# Reworking a minibinder for a protein adenylyltransferase

The starting design is a helical minibinder of 68 residues that rests its first and third helices against a protein adenylyltransferase. All structures and shifts in binding described here are computed, and none has been measured.

Target: MEVELSISAKKKTRSVSQRGVKTAEEIAEILRSQMPELSRRYKVASIGIFGSYLRGEADEESDIDLLVDLEDGDEPLTLLEFIALENHLSDLLGAKVDLVEKSALKPAIGRRILEEVQMV

Starting binder: QTRLERYEAFMDRTFERFRVPPTPELRAQGRAFLEELAEELPEDAPEDEEELAVYKAMRRLFKRLLQQ

Structure prediction before any mutation:
């Protein structure tokens, strides 16, 4: 347990004081740097952050909510490939990723997520 | 259509998207998850929150099955 938490200085954006809890900006930078590999291996067209990490409300128990838009070709990722992508992102980011595919959300239903999400 | 029936329809979409055969055993496990979810979510939860919750619950089920 780290004793020196910057309680008064870190309101919502805990950039460096919380070990193991990355900020949304740190996550975005990592994802951005990995986009060529994600695109090539997993057909990722774009990826975004939403949920508690985006809102600055995450703690050590929080999953990282990611919205992914996959290349909508004639051969979508299989379940095994999708799970492999989710696990890969979890390893990359050092926390459990909850990966949501954009195409799985109906337009009316996904509106709230789409209004919130920050695309990388 | 009842709340649980809507959740099961959503579950069927996840089976279709990932080409997972909906065996009787898998449906029973999925339904148990959905019944627990229906008890946890408020009855007046927005539909988009419900569908996201079902989507996430189904992925957790699928991950357990792949891990054997």
């Amino acid at each position: 347990m780290e004793v020196e938490l910057s309680i008064s200085a870190k309101k919502k954006t805990r950039s460096v004081s919380q070990r193991g809890v990355k900020t949304a900006e740190e996550i975005a930078e990592i994802l951005r740097s990995q986009m060529p590999e994600l695109s090539r291996r997993y057909k990722v067209a774009s990826i975004g952050i939403f949920g508690s990490y985006l809102r600055g409300e995450a703690d050590e128990e929080s999953d990282i909510d990611l919205l992914v838009d996959l290349e909508d070709g004639d051969e979508p990722l299989t379940l095994l490939e999708f799970i492999a992508l989710e696990n890969h992102l979890s390893d990359l980011l050092g926390a459990k990723v909850d990966l949501v595919e954009k195409s799985a959300l109906k337009p009316a239903i996904g509106r709230r997520i789409l209004e919130e999400v920050q695309m990388v | 259509q009842t709340r649980l029936e809507r959740y099961e329809a959503f579950m069927d979409r996840t089976f279709e998207r990932f080409r997972v055969p909906p065996t009787p055993e898998l449906r029973a496990q999925g339904r148990a998850f959905l019944e627990e979810l229906a008890e946890e979510l408020p009855e007046d939860a927005p539909e988009d929150e419900e569908e996201l919750a079902v989507y996430k619950a189904m992925r957790r089920l699928f991950k357990r099955l792949l891990q054997q």

Helix 3 supplies most of the interface. Its L52 and Y55 cover hydrophobic surface around target V100, while K56, R59 and K63 pair with the target's acidic D65, D98 and E86. Binder F62 and L66 gather around target L79, joined by F18 from helix 1.

## T14L

Binder T14, in helix 1, has no lasting contact with the target. In the T14L candidate, the predicted bond with the target is stronger than in the starting design, and the change is kept.

The leucine only grazes target A104, while binder R19 gains a hydrogen bond to the backbone of target P76. Leucine favors helices more than threonine does, so it may help by steadying helix 1.

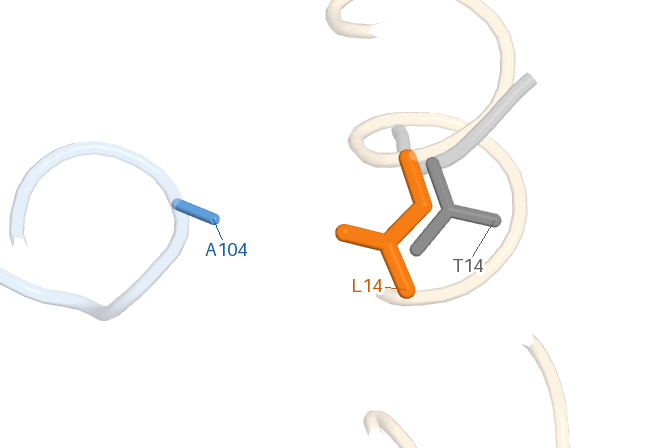
T14L beside target A104, with the old side chain gray, the new one orange and the target's residues blue. Dashes in these pictures mark polar contacts in a single prediction; the text goes by what most predictions agree on, which may be fewer bonds.

## R17H and F62M

Binder R17, in helix 1, forms a salt bridge with target E101 and a hydrogen bond to the L77 backbone, while F62 leans on target L79. The candidate is predicted to engage the target far less tightly than the best design so far.

It has no reliable placement. Histidine may lack the reach and charge needed here, though either change could be responsible.

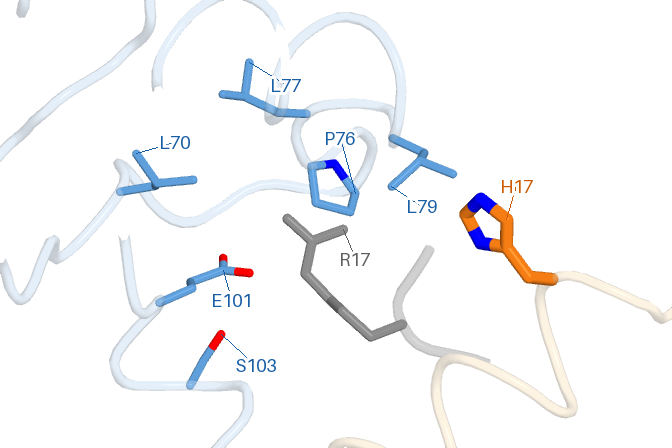
R17H laid onto the earlier pose, with target L70, P76, L77, L79, E101 and S103.

## K63R

Binder K63, in helix 3, lies against target I83 and pairs with E86. All told, K63R is expected to bind more strongly, and it carries forward.

Arginine keeps both contacts and adds a hydrogen bond to target N87, probably because its broad tip can serve several partners.

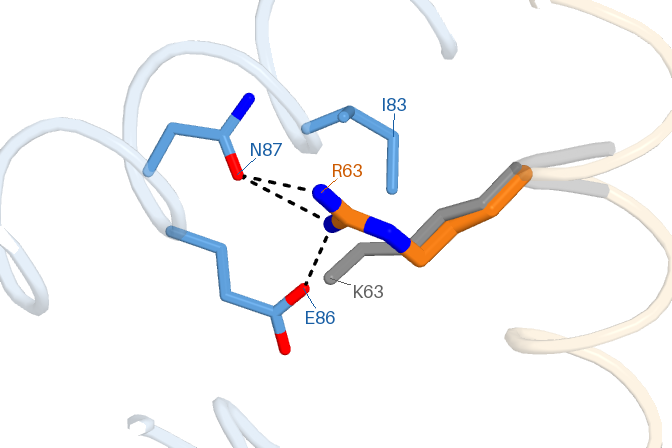
K63R with target I83, E86 and N87.

## F10A and E51D

Binder F10, in helix 1, touches target A104. E51, in helix 3, meets target L105, K106 and I109 and hydrogen-bonds to the K106 backbone. With both changed, modelled binding is weaker than in the best design so far.

Alanine loses A104, while aspartate retains I109 and the hydrogen bond. Reduced packing by the shorter side chains is a plausible cause.

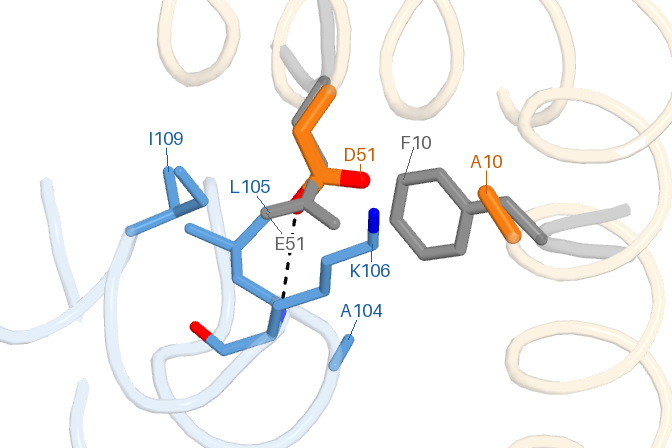
F10A and E51D with target A104, L105, K106 and I109.

## E47Q and E51Q

Both helix 3 glutamates touch target I109, with E51 also reaching L105 and K106. The binder bearing two glutamines is predicted to hold about as tightly as the best design so far, and is not adopted.

Q47 leaves the interface and Q51 keeps only I109, while binder R13 settles against the similarly charged target K106. Neither negative charge appears essential.

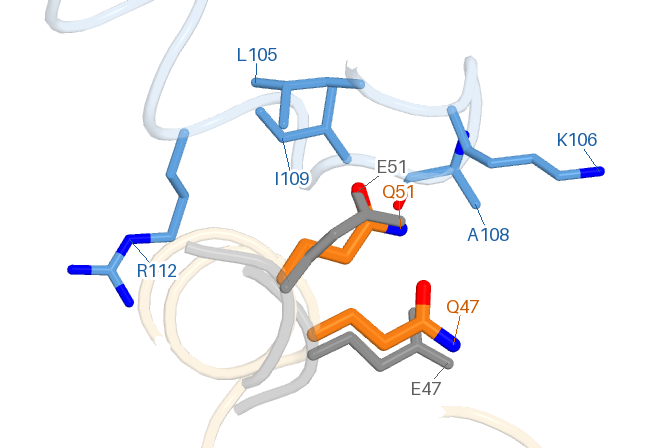
E47Q and E51Q with target L105, K106, A108, I109 and R112.

## R17M and K56H

Binder R17 now pairs with target D72 and E101 and bonds to the L77 backbone. K56, in helix 3, pairs with target D65 and touches D98. Overall, this candidate is computed to bind far more weakly.

No dependable pose emerges. Removing positive charges that face acidic residues is a likely cause, but the two effects cannot be separated.

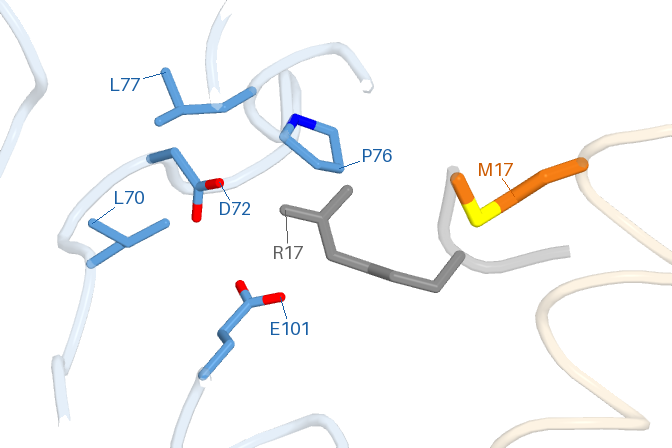
R17M laid onto the earlier pose, with target L70, D72, P76, L77 and E101.

## R19P

Binder R19 sits in a loop and just brushes target P76 and T78. In the R19P candidate, the predicted bond is far weaker than in the best design so far.

The binder's position becomes uncertain. Such light contacts do not explain the loss, though proline may distort the loop.

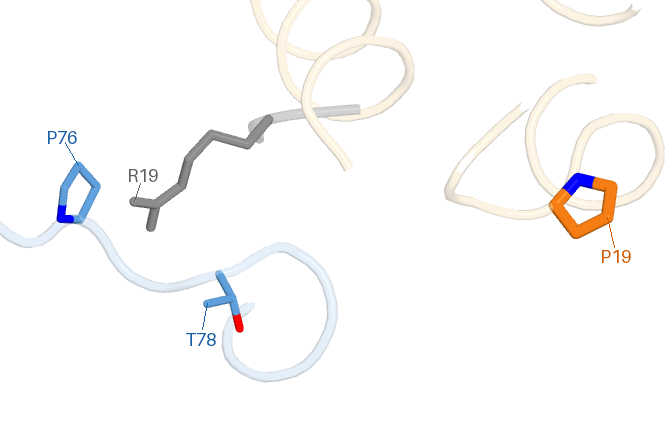
R19P laid onto the earlier pose, with target P76 and T78.

## E51D

This change shortens binder E51, which touches target L105, K106 and I109. The candidate is expected to engage about as tightly as the best design so far, and E51 stays.

Aspartate contacts only I109, and binder P46 picks up target R112. The earlier loss with F10A and E51D therefore probably reflects F10A or the combination.

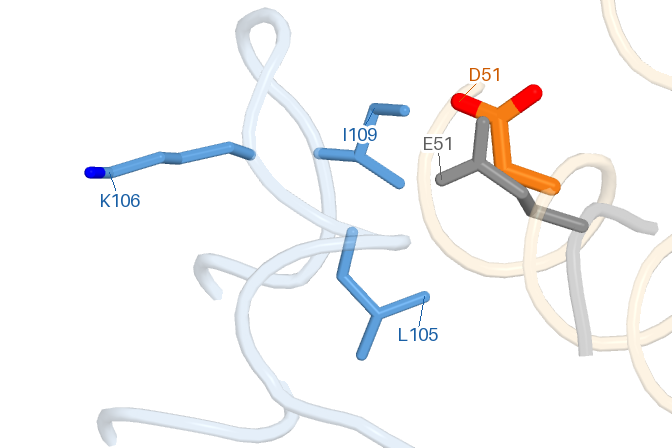
E51D with target L105, K106 and I109.

## F10A and Y55A

Both binder rings touch target A104, and Y55, in helix 3, also covers V100 and hydrogen-bonds to the E101 backbone. Taken together, the changes give weaker predicted binding.

A10 makes no steady contact, A55 only skims V100, and binder R63 slips off target I83. Alanine presumably leaves the surface under these rings poorly covered.

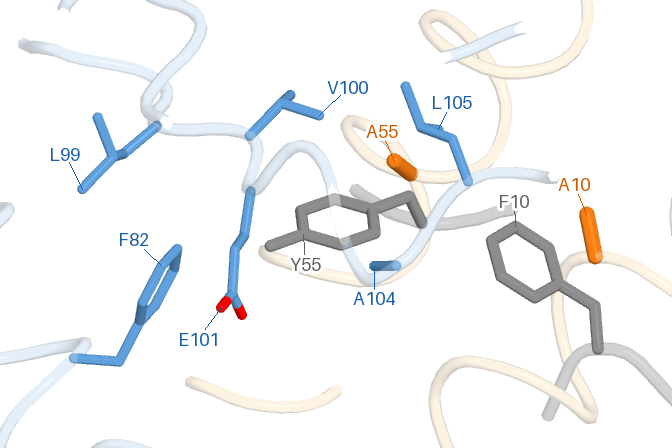
F10A and Y55A with target F82, L99, V100, E101, A104 and L105.

## R59E

Binder R59, in helix 3, rests on target F82, pairs with E86 and D98, and bonds to the L99 backbone. With its charge reversed, modelled binding is about as strong as in the best design so far, which stays in place.

Glutamate touches target I83 and sits near the negative E86. The contacts do not explain this tolerance, but arginine's salt bridges may hardly repay the cost of shedding water.

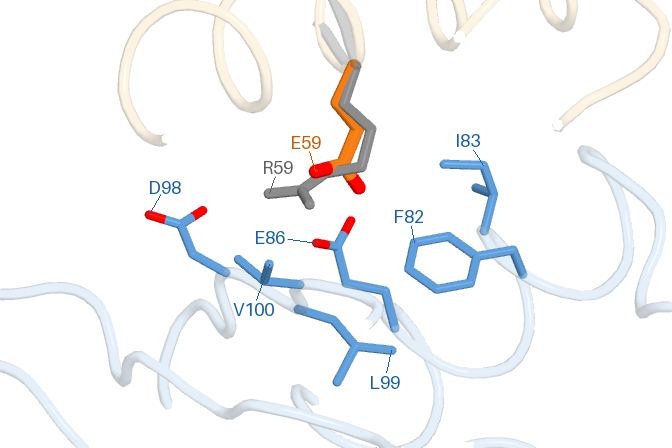
R59E with target F82, I83, E86, D98, L99 and V100.

## F18M

Binder F18, in helix 1, nestles against target L79 and F82. The binder bearing F18M is predicted to engage far less tightly than the best design so far.

It cannot be placed with confidence. Methionine is also hydrophobic, so this patch seems to need the shape and rigidity of a ring.

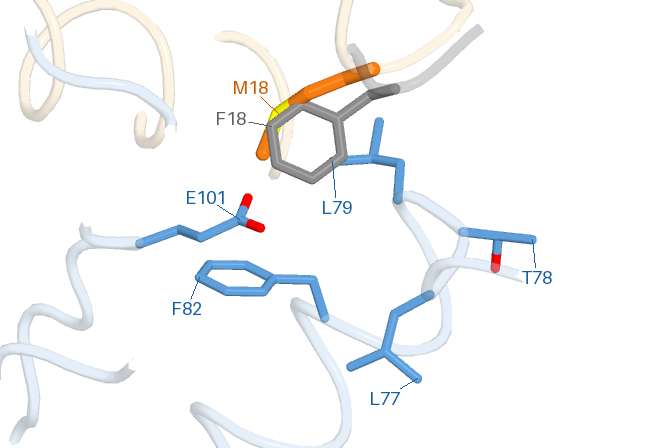
F18M with target L77, T78, L79, F82 and E101.

## F62P

Binder F62 contacts target L79 from within helix 3. On balance, the F62P candidate is expected to bind more weakly.

Proline loses that contact, binder L52 leaves target F50, and helix 1 rearranges its hydrogen bonds. Lacking a backbone NH, proline probably disturbs the helix as well as removing the ring.

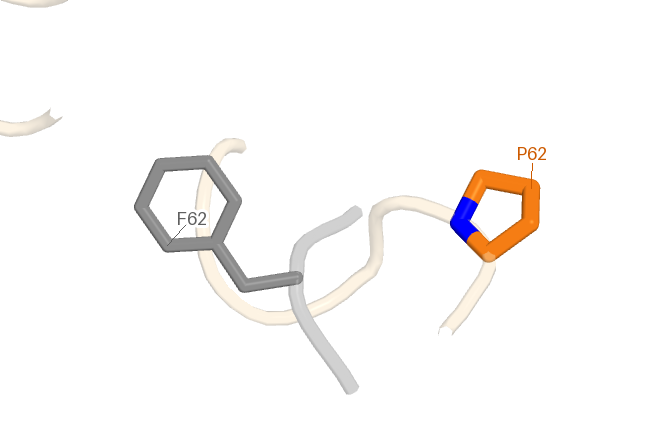
F62P, with the old binder laid onto the new pose.

## R19I

Isoleucine replaces the binder's loop arginine, which lightly touches target P76 and T78. The computed bond is far weaker than in the best design so far.

Again, no trustworthy pose appears. Isoleucine and proline both restrict the backbone and remove a charge, so loop shape or polarity may matter here.

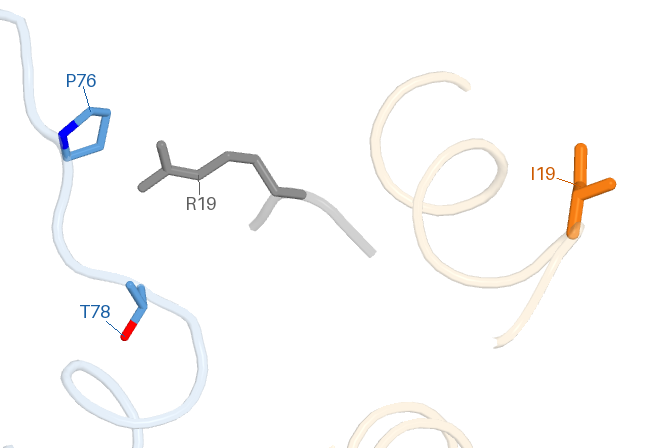
R19I laid onto the earlier pose, with target P76 and T78.

## L14F and E51D

Binder L14 grazes target A104, and E51 lies along target L105, K106 and I109. This candidate is predicted to hold less tightly than the best design so far.

F14 reaches target L79 and D51 keeps I109, but binder R17 loses target L77 and binder L52 loses target F50. Since E51D alone is tolerated, the bulky ring may be nudging the helices out of position.

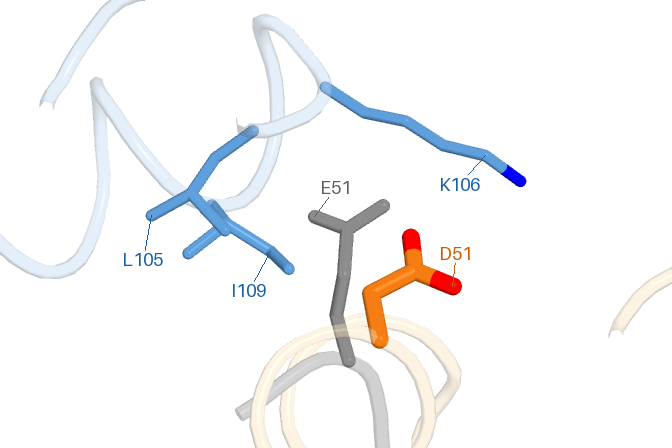
E51D with target L105, K106 and I109.

## D48T and R59L

In helix 3, D48 touches target I109, while R59 contacts target F82, E86, D98 and L99. All told, the candidate is predicted to bind far more strongly, and both changes are kept.

T48 meets target I109 and R112, and L59 rests on F82. Binder Y55 gains a hydrogen bond to the target's L99 backbone. Binder R63 trades target N87 for a salt bridge with D98, though it nears the positive K96. Leucine may cover F82 without burying a charge, freeing polar partners for its neighbors, but neither change is tested alone.

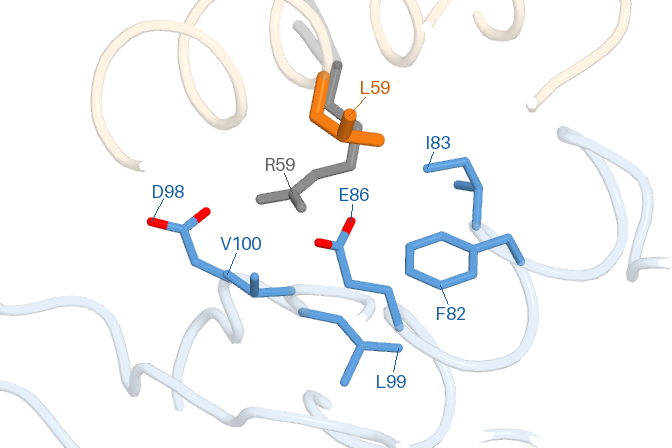
R59L with target F82, I83, E86, D98, L99 and V100.

## Y55Q and R63K

Binder Y55 covers target V100 and A104 and bonds to the L99 and E101 backbones. R63 touches target I83 and pairs with E86 and D98. With both replaced, the predicted bond is far weaker than in the best design so far.

Q55 gives up A104 and L99, and K63 gives up D98. Both smaller side chains may contribute by spanning less of the site.

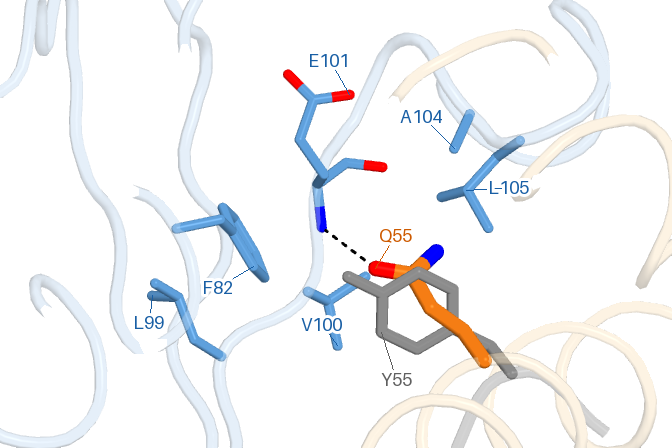
Y55Q with target F82, L99, V100, E101, A104 and L105.

## The final design

The best design overall carries T14L, D48T, R59L and K63R. It has a confidently modelled interface and is predicted to bind far more strongly than the start.

Final binder: QTRLERYEAFMDRLFERFRVPPTPELRAQGRAFLEELAEELPEDAPETEEELAVYKAMLRLFRRLLQQ

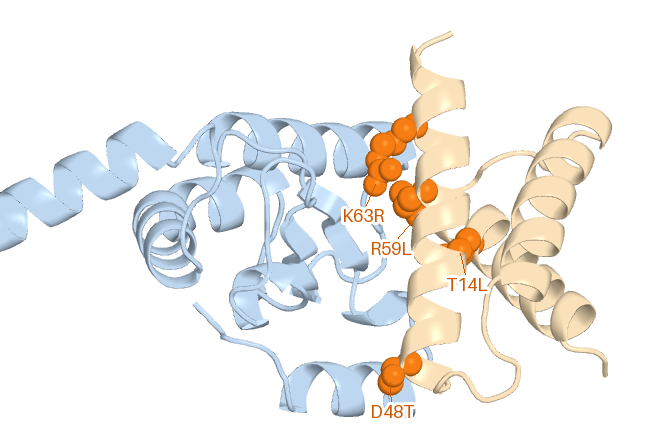
The final complex, with the target pale blue, the binder pale orange and side chains that differ from the start as orange spheres.

## What this target wants

The predictions favor a hydrophobic center. Binder F18 supplies a ring against target L79 and F82, supported by L59, F62 and L66. L52 covers target F50, V100 and I113, and tyrosine at binder position 55 combines packing with backbone hydrogen bonds.

Around that center, they favor positive side chains at binder positions 17, 56 and 63, facing target E101, D65 and the E86/D98 pair, with arginine preferred at 63. Leucine suits position 14, and threonine at 48 is favored together with leucine at 59. Positions 47 and 51 tolerate the polar replacements tried.

The predictions argue against methionine at 18, proline at 62, and proline or isoleucine at 19. Less directly, the paired changes warn against removing the rings at 10 and 55, adding one at 14, or giving up the charges at 17 and 56.